Side-chain substitutions in a minibinder for a Cyanobium cupin protein

A histidine on one strand of the target, a cupin domain-containing protein from an unclassified Cyanobium, lay against a cluster of nonpolar side chains from a 74-residue minibinder. Elsewhere the site offered a hydrophobic patch and a surface rich in arginine. All structures and binding effects described here came from computation rather than measurement.

Target sequence: MLVLVAYGAPGLSHPQPAVVPPQEQLNHGQQVTVTKGVLAVKRLGGQPLGPDFPTLRGRELRLRELTIAPGGSIALHRHDQRPGVAYVLEGTMTERRGPGFVPQVIHTGEAAFEGSGVSHWWRNEGTTPARALVVDIVPLETP

Starting binder sequence: MSIADQLRASVAAGLLDIFDDRMIDEFVDSLSLDEVRELRRALAEIARGSKPLDRDQRVAFRRVRRKVEARLRQ

Co-folded model of the target and the binder:
């Protein structure tokens, strides 16, 4: 689990990687987030990267579309070796990104980039469904 | 919410794979053996279910199961 490090993300910020704390540290004074209200996860495609980029053998560029009901959420997680981006197609999603977990609303037409070490959770705090494209580079096979 | 309930919710959502390998390893390592046994039971129930996991979830599911079994062999 993520060790919560509380410090903000200023307007000229550079994201710092966050360490996912042990389970007991997340439960101390913090609410544990859960994944709920996910109406759809639609895989739109994927592209193995090895043929064009040998150093990325065993990895795939993946595209999915997520639909999140009002009040729905995506549990706290960390991107260790899974860089990605979430682009909001419809509605809004509120991201709470470590170390400060300050809420940031990602509006239609905006994106959140997920570099190495990003730790975050999401909630649709709007009143209508949110739709987002999620692109990430993922392993094709587990170690 | 129990650890088993968290697993079931992630599987039902189709987003178990948001937890990458290192996060899974750290998470399972942090559990008590009783919690690991509870998680093993939940994994078995999911595996017996009629709805097959999609490819994106199968990788993460197998990682969790492998780590759970490794914890219980020690």
């Amino acid at each position: 689990m993520l060790v919560l490090v509380a410090y903000g993300a200023p307007g000229l910020s550079h994201p710092q990687p966050a360490v996912v704390p042990p389970q007991e540290q997340l439960n101390h004074g913090q609410q544990v987030t859960v994944t709920k209200g996910v109406l759809a996860v639609k895989r739109l495609g994927g592209q193995p990267l090895g043929p064009d980029f040998p150093t990325l053998r065993g990895r795939e560029l993946r595209l999915r579309e997520l639909t999140i009901a009002p009040g729905g959420s995506i549990a706290l997680h960390r991107h260790d070796q899974r860089p990605g981006v979430a682009y909001v197609l419809e509605g809004t999603m509120t991201e709470r990104r470590g170390p400060g977990f300050v809420p940031q609303v990602i509006h239609t037409g905006e994106a959140a980039f997920e570099g190495s070490g990003v730790s975050h959770w999401w909630r649709n705090e709007g009143t209508t469904p949110a739709r987002a494209l999620v692109v990430d580079i993922v392993p094709l096979e587990t170690p | 919410m129990s650890i088993a309930d968290q697993l079931r919710a992630s599987v039902a959502a189709g987003l178990l794979d948001i937890f990458d390998d290192r996060m899974i390893d750290e998470f399972v390592d942090s559990l008590s053996l009783d919690e690991v046994r509870e998680l093993r039971r939940a994994l078995a129930e999911i595996a017996r279910g009629s709805k097959p996991l999609d490819r994106d979830q199968r990788v993460a599911f197998r990682r969790v199961r492998r780590k759970v079994e490794a914890r219980l062999r020690q």

That histidine, target H77, met binder I18 and F19 from the loop after helix 1, and M23 from helix 2. In the same loop, L15 rested on target V38, V41, L66 and I74, while D17 formed salt bridges with target R62 and R64. Binder D56 in helix 4 paired with target R43, R62 and R64. Each candidate was made from and compared with the working design, the best sequence up to that point.

1. Summary for R22K, E26W, D56M and R63E: a large predicted setback. Binder E26 in helix 2 had paired with target R78, and D56 with the arginine cluster. Binder R22 had rested on target D80, while R63 had no regular partner. The candidate could not be placed reliably on the target. Exchanging salt-bridging carboxylates for nonpolar groups was a plausible cause, although no substitution was isolated.

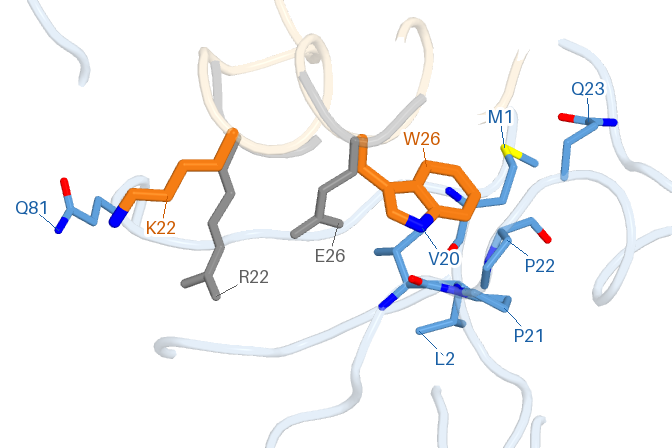
Binder E26W and R22K are overlaid on the earlier pose near target P21, P22, Q23 and Q81, with old side chains gray, new ones orange and target residues blue. Only one of the repeated predictions is pictured each time, with dashes for its possible hydrogen bonds; the text follows the consensus of the predictions, so the two can differ.

2. Our calculations indicated that A13L, L15T, D17L and D21H strongly disfavored complex formation. Binder A13 in helix 1 had touched target V38 alongside L15, whereas D21 made no lasting contact. No dependable arrangement emerged. Threonine probably suited the hydrophobic patch poorly, and leucine at position 17 could not supply a negative charge for target R62 and R64.

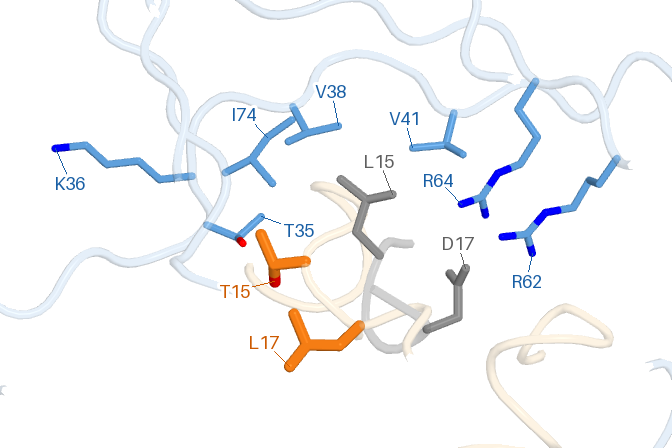
Binder L15T and D17L are overlaid on the earlier pose beside target V38, V41, R62, R64 and I74.

3. Our model suggested that D20P and R55M greatly hindered recognition of the target. Binder loop residue D20 had hydrogen-bonded to the backbone of target D80, and R55 in helix 4 had lain against target R43 while pairing with target E60. The new geometry was uncertain, but proline may have distorted the loop, and methionine lacked the charge for a salt bridge. The starting sequence remained the working design.

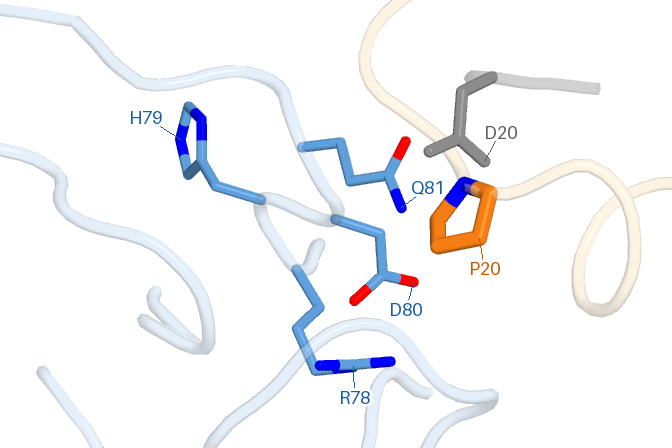
Binder D20P is shown with target R78, H79, D80 and Q81.

4. Summary for D20E and R48A: a predicted improvement. Where aspartate had hydrogen-bonded only to the backbone of target D80, glutamate reached the backbones of D80, Q81 and R82 and packed along them. Its extra methylene probably gave enough reach to outweigh the continuing repulsion from D80. Binder position 48 in helix 3 had no regular contact in either form, though a contribution could not be excluded. Elsewhere, binder M1 and R22 loosened their packing, and D17 came near the like-charged target D136. Both substitutions were carried forward.

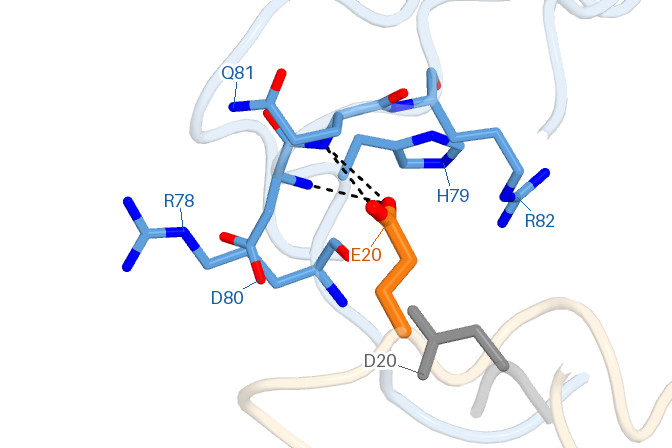
Binder D20E is shown with target R78, H79, D80, Q81 and R82.

5. By our calculations, I18T and L31F strongly disfavored association. Binder I18 had leaned on target H77 and bonded through its backbone to target R82, while L31, in a later loop, had no stable contact. The complex could not be modelled with confidence. A smaller, polar threonine may have covered the histidine poorly, or phenylalanine may have disturbed the binder's own fold.

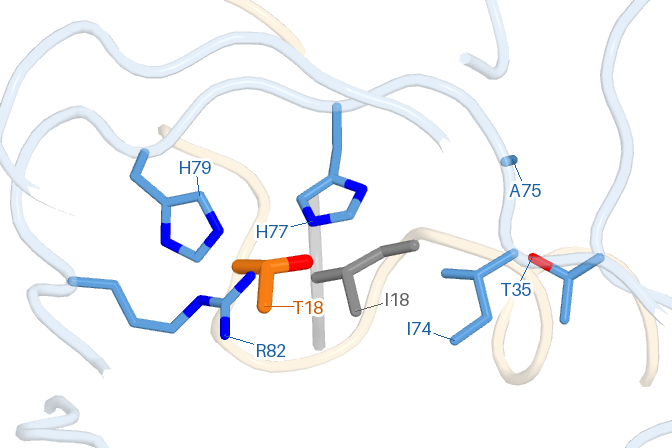
Binder I18T is overlaid on the earlier pose near target I74, H77 and R82.

6. Our model suggested that M1V and I3P enhanced recognition. The binder shifted, and its terminal valine settled on target V34, where methionine had no longer held steady. Binder I18 added packing against target R82, and D56 lost an unfavorable approach to target E60. Position 3 in helix 1 had no consistent contact before or after, so any effect of proline was presumably indirect. Both substitutions entered the working design.

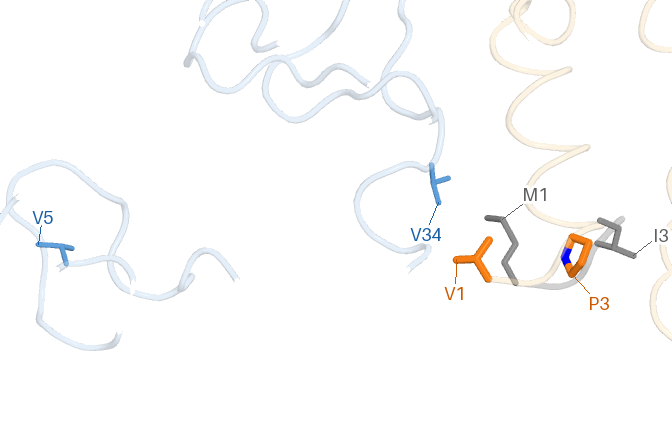
Binder M1V and I3P are shown with target V5 and V34.

7. Summary for R55E and D56E: a predicted setback. With the binder repositioned, E56 kept the salt bridges to target R43 and R62 and reached R64, which D56 had by then released. However, it also approached target E60, while position 55 lost its pairing with E60 and its packing on R43. A less favorable charge balance around E60 may have outweighed the added salt bridge. The pair was not retained.

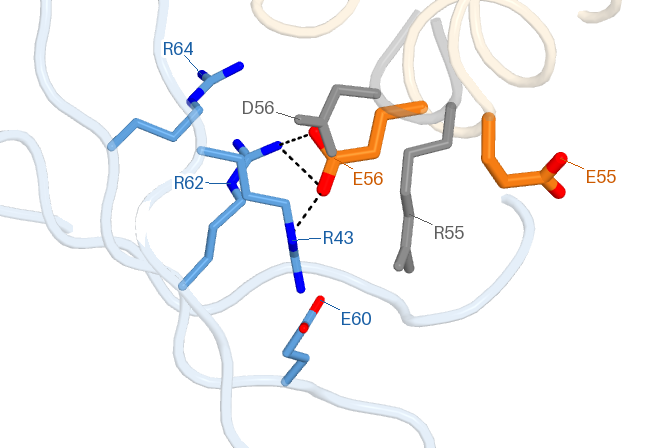
Binder D56E and R55E are shown near target R43, E60, R62 and R64, with the old binder laid onto the new pose.

8. Our calculations indicated that L15V and D56K weighed heavily against complex formation. No trustworthy placement was found, but either change offered a possible reason. Valine had less reach than leucine for the target's hydrophobic patch, and lysine put a positive charge where aspartate had paired with target R43 and R62.

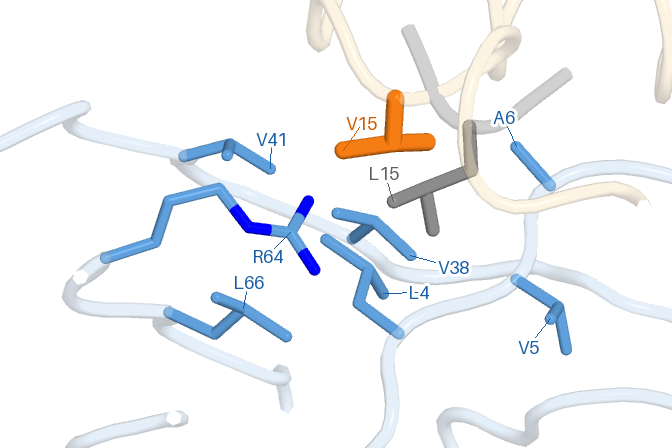
Binder L15V is shown with target V38, V41, R64 and L66.

9. In our model, D5E, A9G, M23E and V59A improved recognition. Binder M23 had by now been touching only target H77; glutamate packed against both H77 and R78 and hydrogen-bonded to the R78 backbone. In helix 1, position 5 still had no regular partner and position 9 still grazed target T35, while A59 in helix 4 gave up most of valine's contact with target E141. The binder also moved, bringing Q6 onto target T33 and restoring the bridge from D56 to target R64. E23 was a plausible contributor, but the gain belonged to the whole set, which was carried forward.

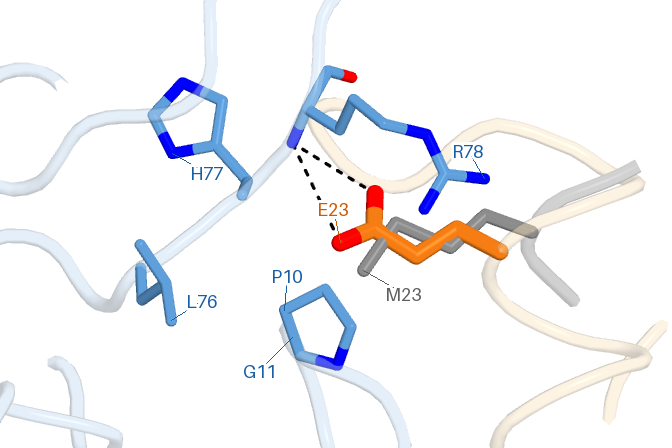
Binder M23E is shown with target L76, H77 and R78.

10. Summary for P3F, E20S, R22D and F27W: a large setback in predicted binding. Serine at position 20 still bonded to and touched target D80, but lost glutamate's hold on Q81 and R82. Binder D22 placed another negative charge near D80, which arginine had only brushed. Both changes probably hurt. Binder positions 3 and 27 remained without firm contacts, and the packing of Q6 on target T33 and of I18 on target R82 disappeared.

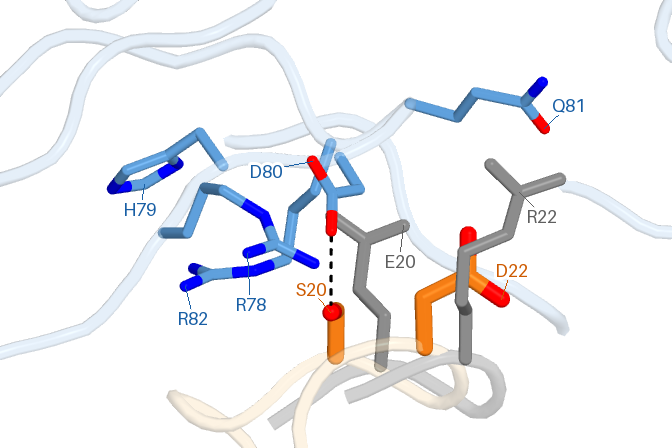
Binder E20S and R22D are shown with target R78, D80, Q81 and R82.

11. Our calculations indicated that R22F and E23R strongly disfavored binding. Binder R22 had only skimmed target R78 and D80, whereas E23 had engaged H77 and R78 closely. The new contacts could not be established, but repulsion between the introduced arginine and target R78 was a reasonable inference.

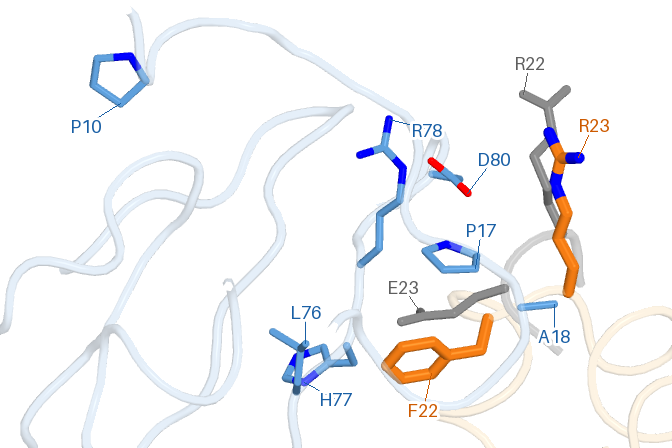
Binder E23R and R22F are shown with target L76, H77, R78 and D80.

12. Our model suggested that P3A, L15V, E20D and D56N severely hindered recognition. In the shifted complex, V15 merely grazed target T35 and V41, D20 lost glutamate's hydrogen bonds while staying near the charge of target D80, and neutral N56 formed no salt bridges. Position 3 still had no regular partner. Binder R22 gained a bridge to target D80, but E26 lost its bridge to target R78 and R55 its packing on target R43. The damage appeared to be spread across the interface.

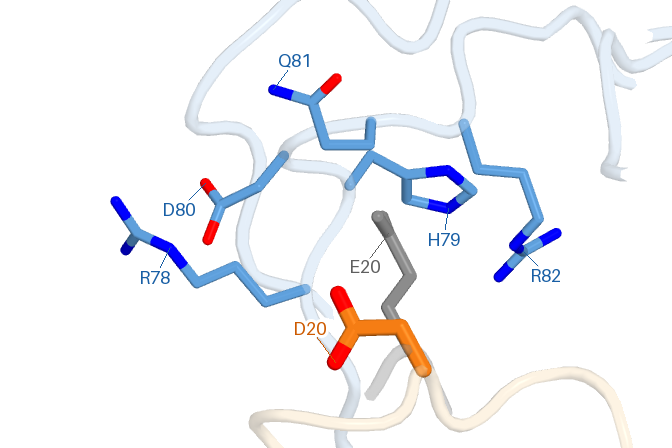
Binder E20D is shown with target R78, H79, D80, Q81 and R82.

13. Summary for D17Y and I18Y: a large computed setback. Binder D17 had paired with target R62 and R64 despite the nearby target D136, and I18 had fitted against target H77 and R82. The candidate had no well-defined position on the target. The loss of charge, crowding by adjacent aromatic rings, or both may have been responsible.

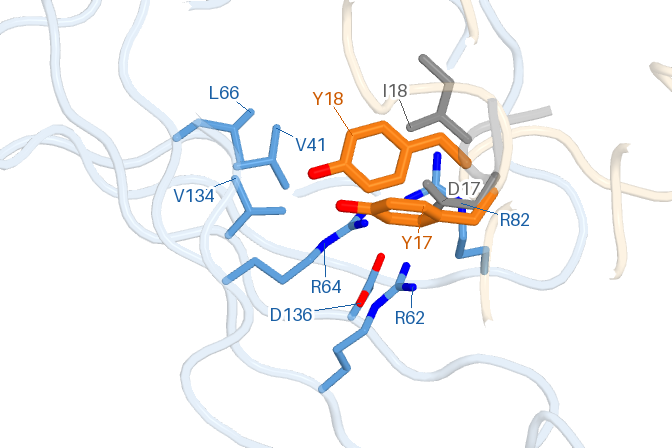
Binder I18Y and D17Y are overlaid on the earlier pose near target R62, R64, R82 and D136.

14. According to our calculations, E20D and F27I strongly disfavored complex formation. The shorter acid again lost the backbone bonds to target D80, Q81 and R82 while keeping the repulsion from D80. The binder shifted, and new helix 1 contacts with target T35 and L76 accompanied the loss of packing by I18 on target R82 and by D56 on target R62. This supported the importance of reach at position 20, although F27I, which made no stable target contact, might have altered the binder's internal packing.

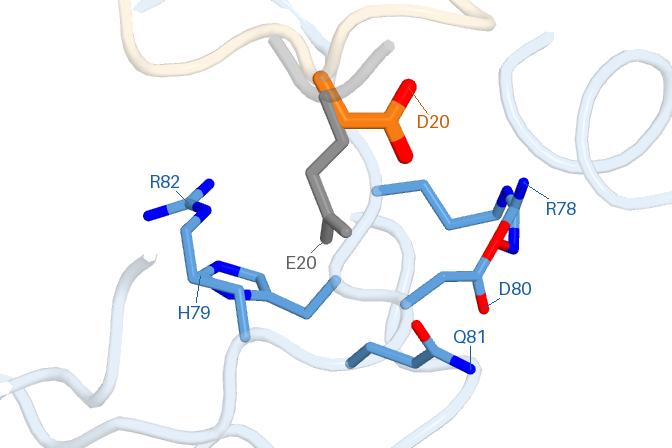
Binder E20D appears beside target R78, H79, D80, Q81 and R82.

15. Our model suggested that I18L and E23F hindered recognition. Leucine stayed on target H77 but lost both the packing and the backbone bond with R82. Phenylalanine covered target H77 and R78 but could not reproduce glutamate's hydrogen bond. Binder L15 also slipped off target I74, and D56 no longer packed against target R62. Covering the histidine was apparently not enough to offset these losses.

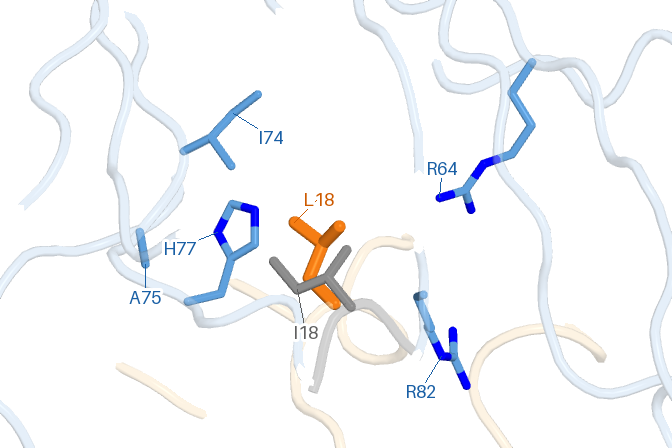
Binder I18L is shown with target I74, H77 and R82.

16. Summary for L15A and E20L: a large predicted setback. No credible bound arrangement was obtained. Alanine was probably too small to fill leucine's place on the target's hydrophobic patch, and the leucine side chain at position 20 could not hydrogen-bond to the backbone of target D80, Q81 and R82.

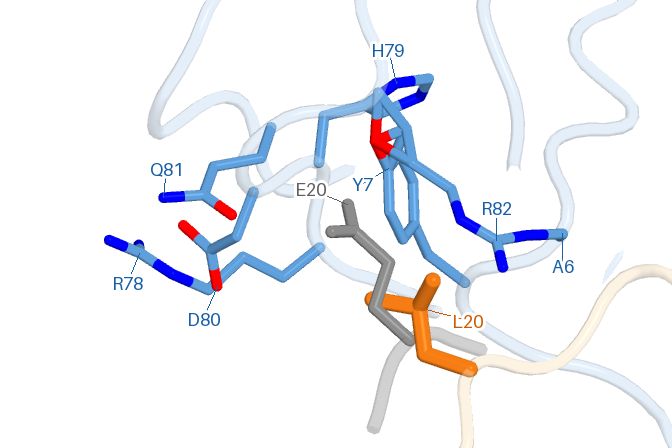
Binder E20L is shown with target H79, D80, Q81 and R82.

17. Our calculations indicated that L15I and I18F disfavored complex formation. Isoleucine at position 15 kept target V41 and I74 and gained T35, but lost V38 and L66. Phenylalanine preserved the contacts of I18 and added target I74, while binder D56 gained packing on target R43. These mixed changes did not clearly explain the result, though branching nearer the backbone may have fitted position 15 less well. The working design was kept.

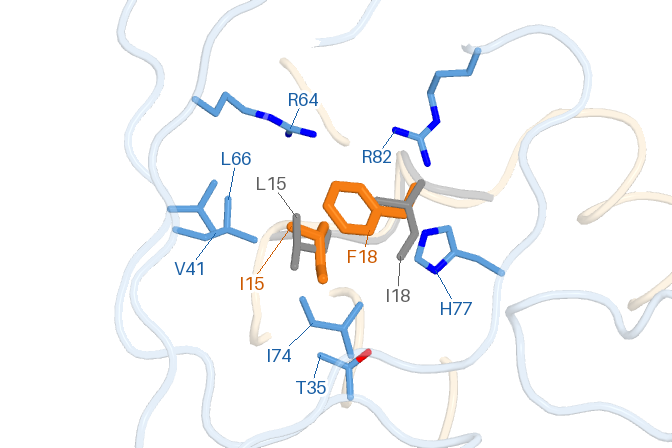
Binder I18F and L15I are shown with target T35, V41, L66, I74, H77 and R82.

The best design overall was candidate 9, which carried M1V, I3P, D5E, A9G, D20E, M23E, R48A and V59A. Its interface was modelled with confidence, and its predicted binding was far better than that of the starting sequence.

Final binder sequence: VSPAEQLRGSVAAGLLDIFEDREIDEFVDSLSLDEVRELRRALAEIAAGSKPLDRDQRAAFRRVRRKVEARLRQ

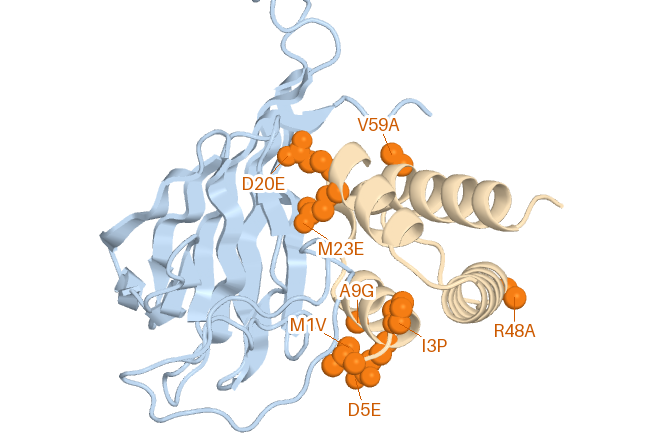
The whole final complex is shown with the target pale blue, the binder pale orange and side chains that differ from the start as orange spheres.

The predictions favored a binder loop combining closely fitted nonpolar side chains with well-placed acids. Leucine at position 15 spanned target V38, V41, L66 and I74; isoleucine at 18 met target H77 and R82; and F19, which was never varied, also lay on H77. Glutamate at 20 reached the backbone of target D80, Q81 and R82. Further acids suited the target's arginines: aspartates at binder positions 17 and 56 for the R43, R62 and R64 cluster, and glutamates at 23 and 26 for R78. At the margins, binder V1 and Q6 touched target V34 and T33, and binder R62 paired with target E141.

The predictions disfavored candidates with shorter or differently branched residues at binder position 15, replacements for isoleucine at 18, short or nonpolar side chains at 20, or neutral or positive residues in place of the arginine-facing acids. Added negative charge at 22 or 55, near the target's own acids, also accompanied setbacks. Because substitutions always came in groups, these preferences remained inferences, but together they favored leucine on the hydrophobic patch, isoleucine against the histidine, and carboxylates placed to reach an arginine or the target's backbone.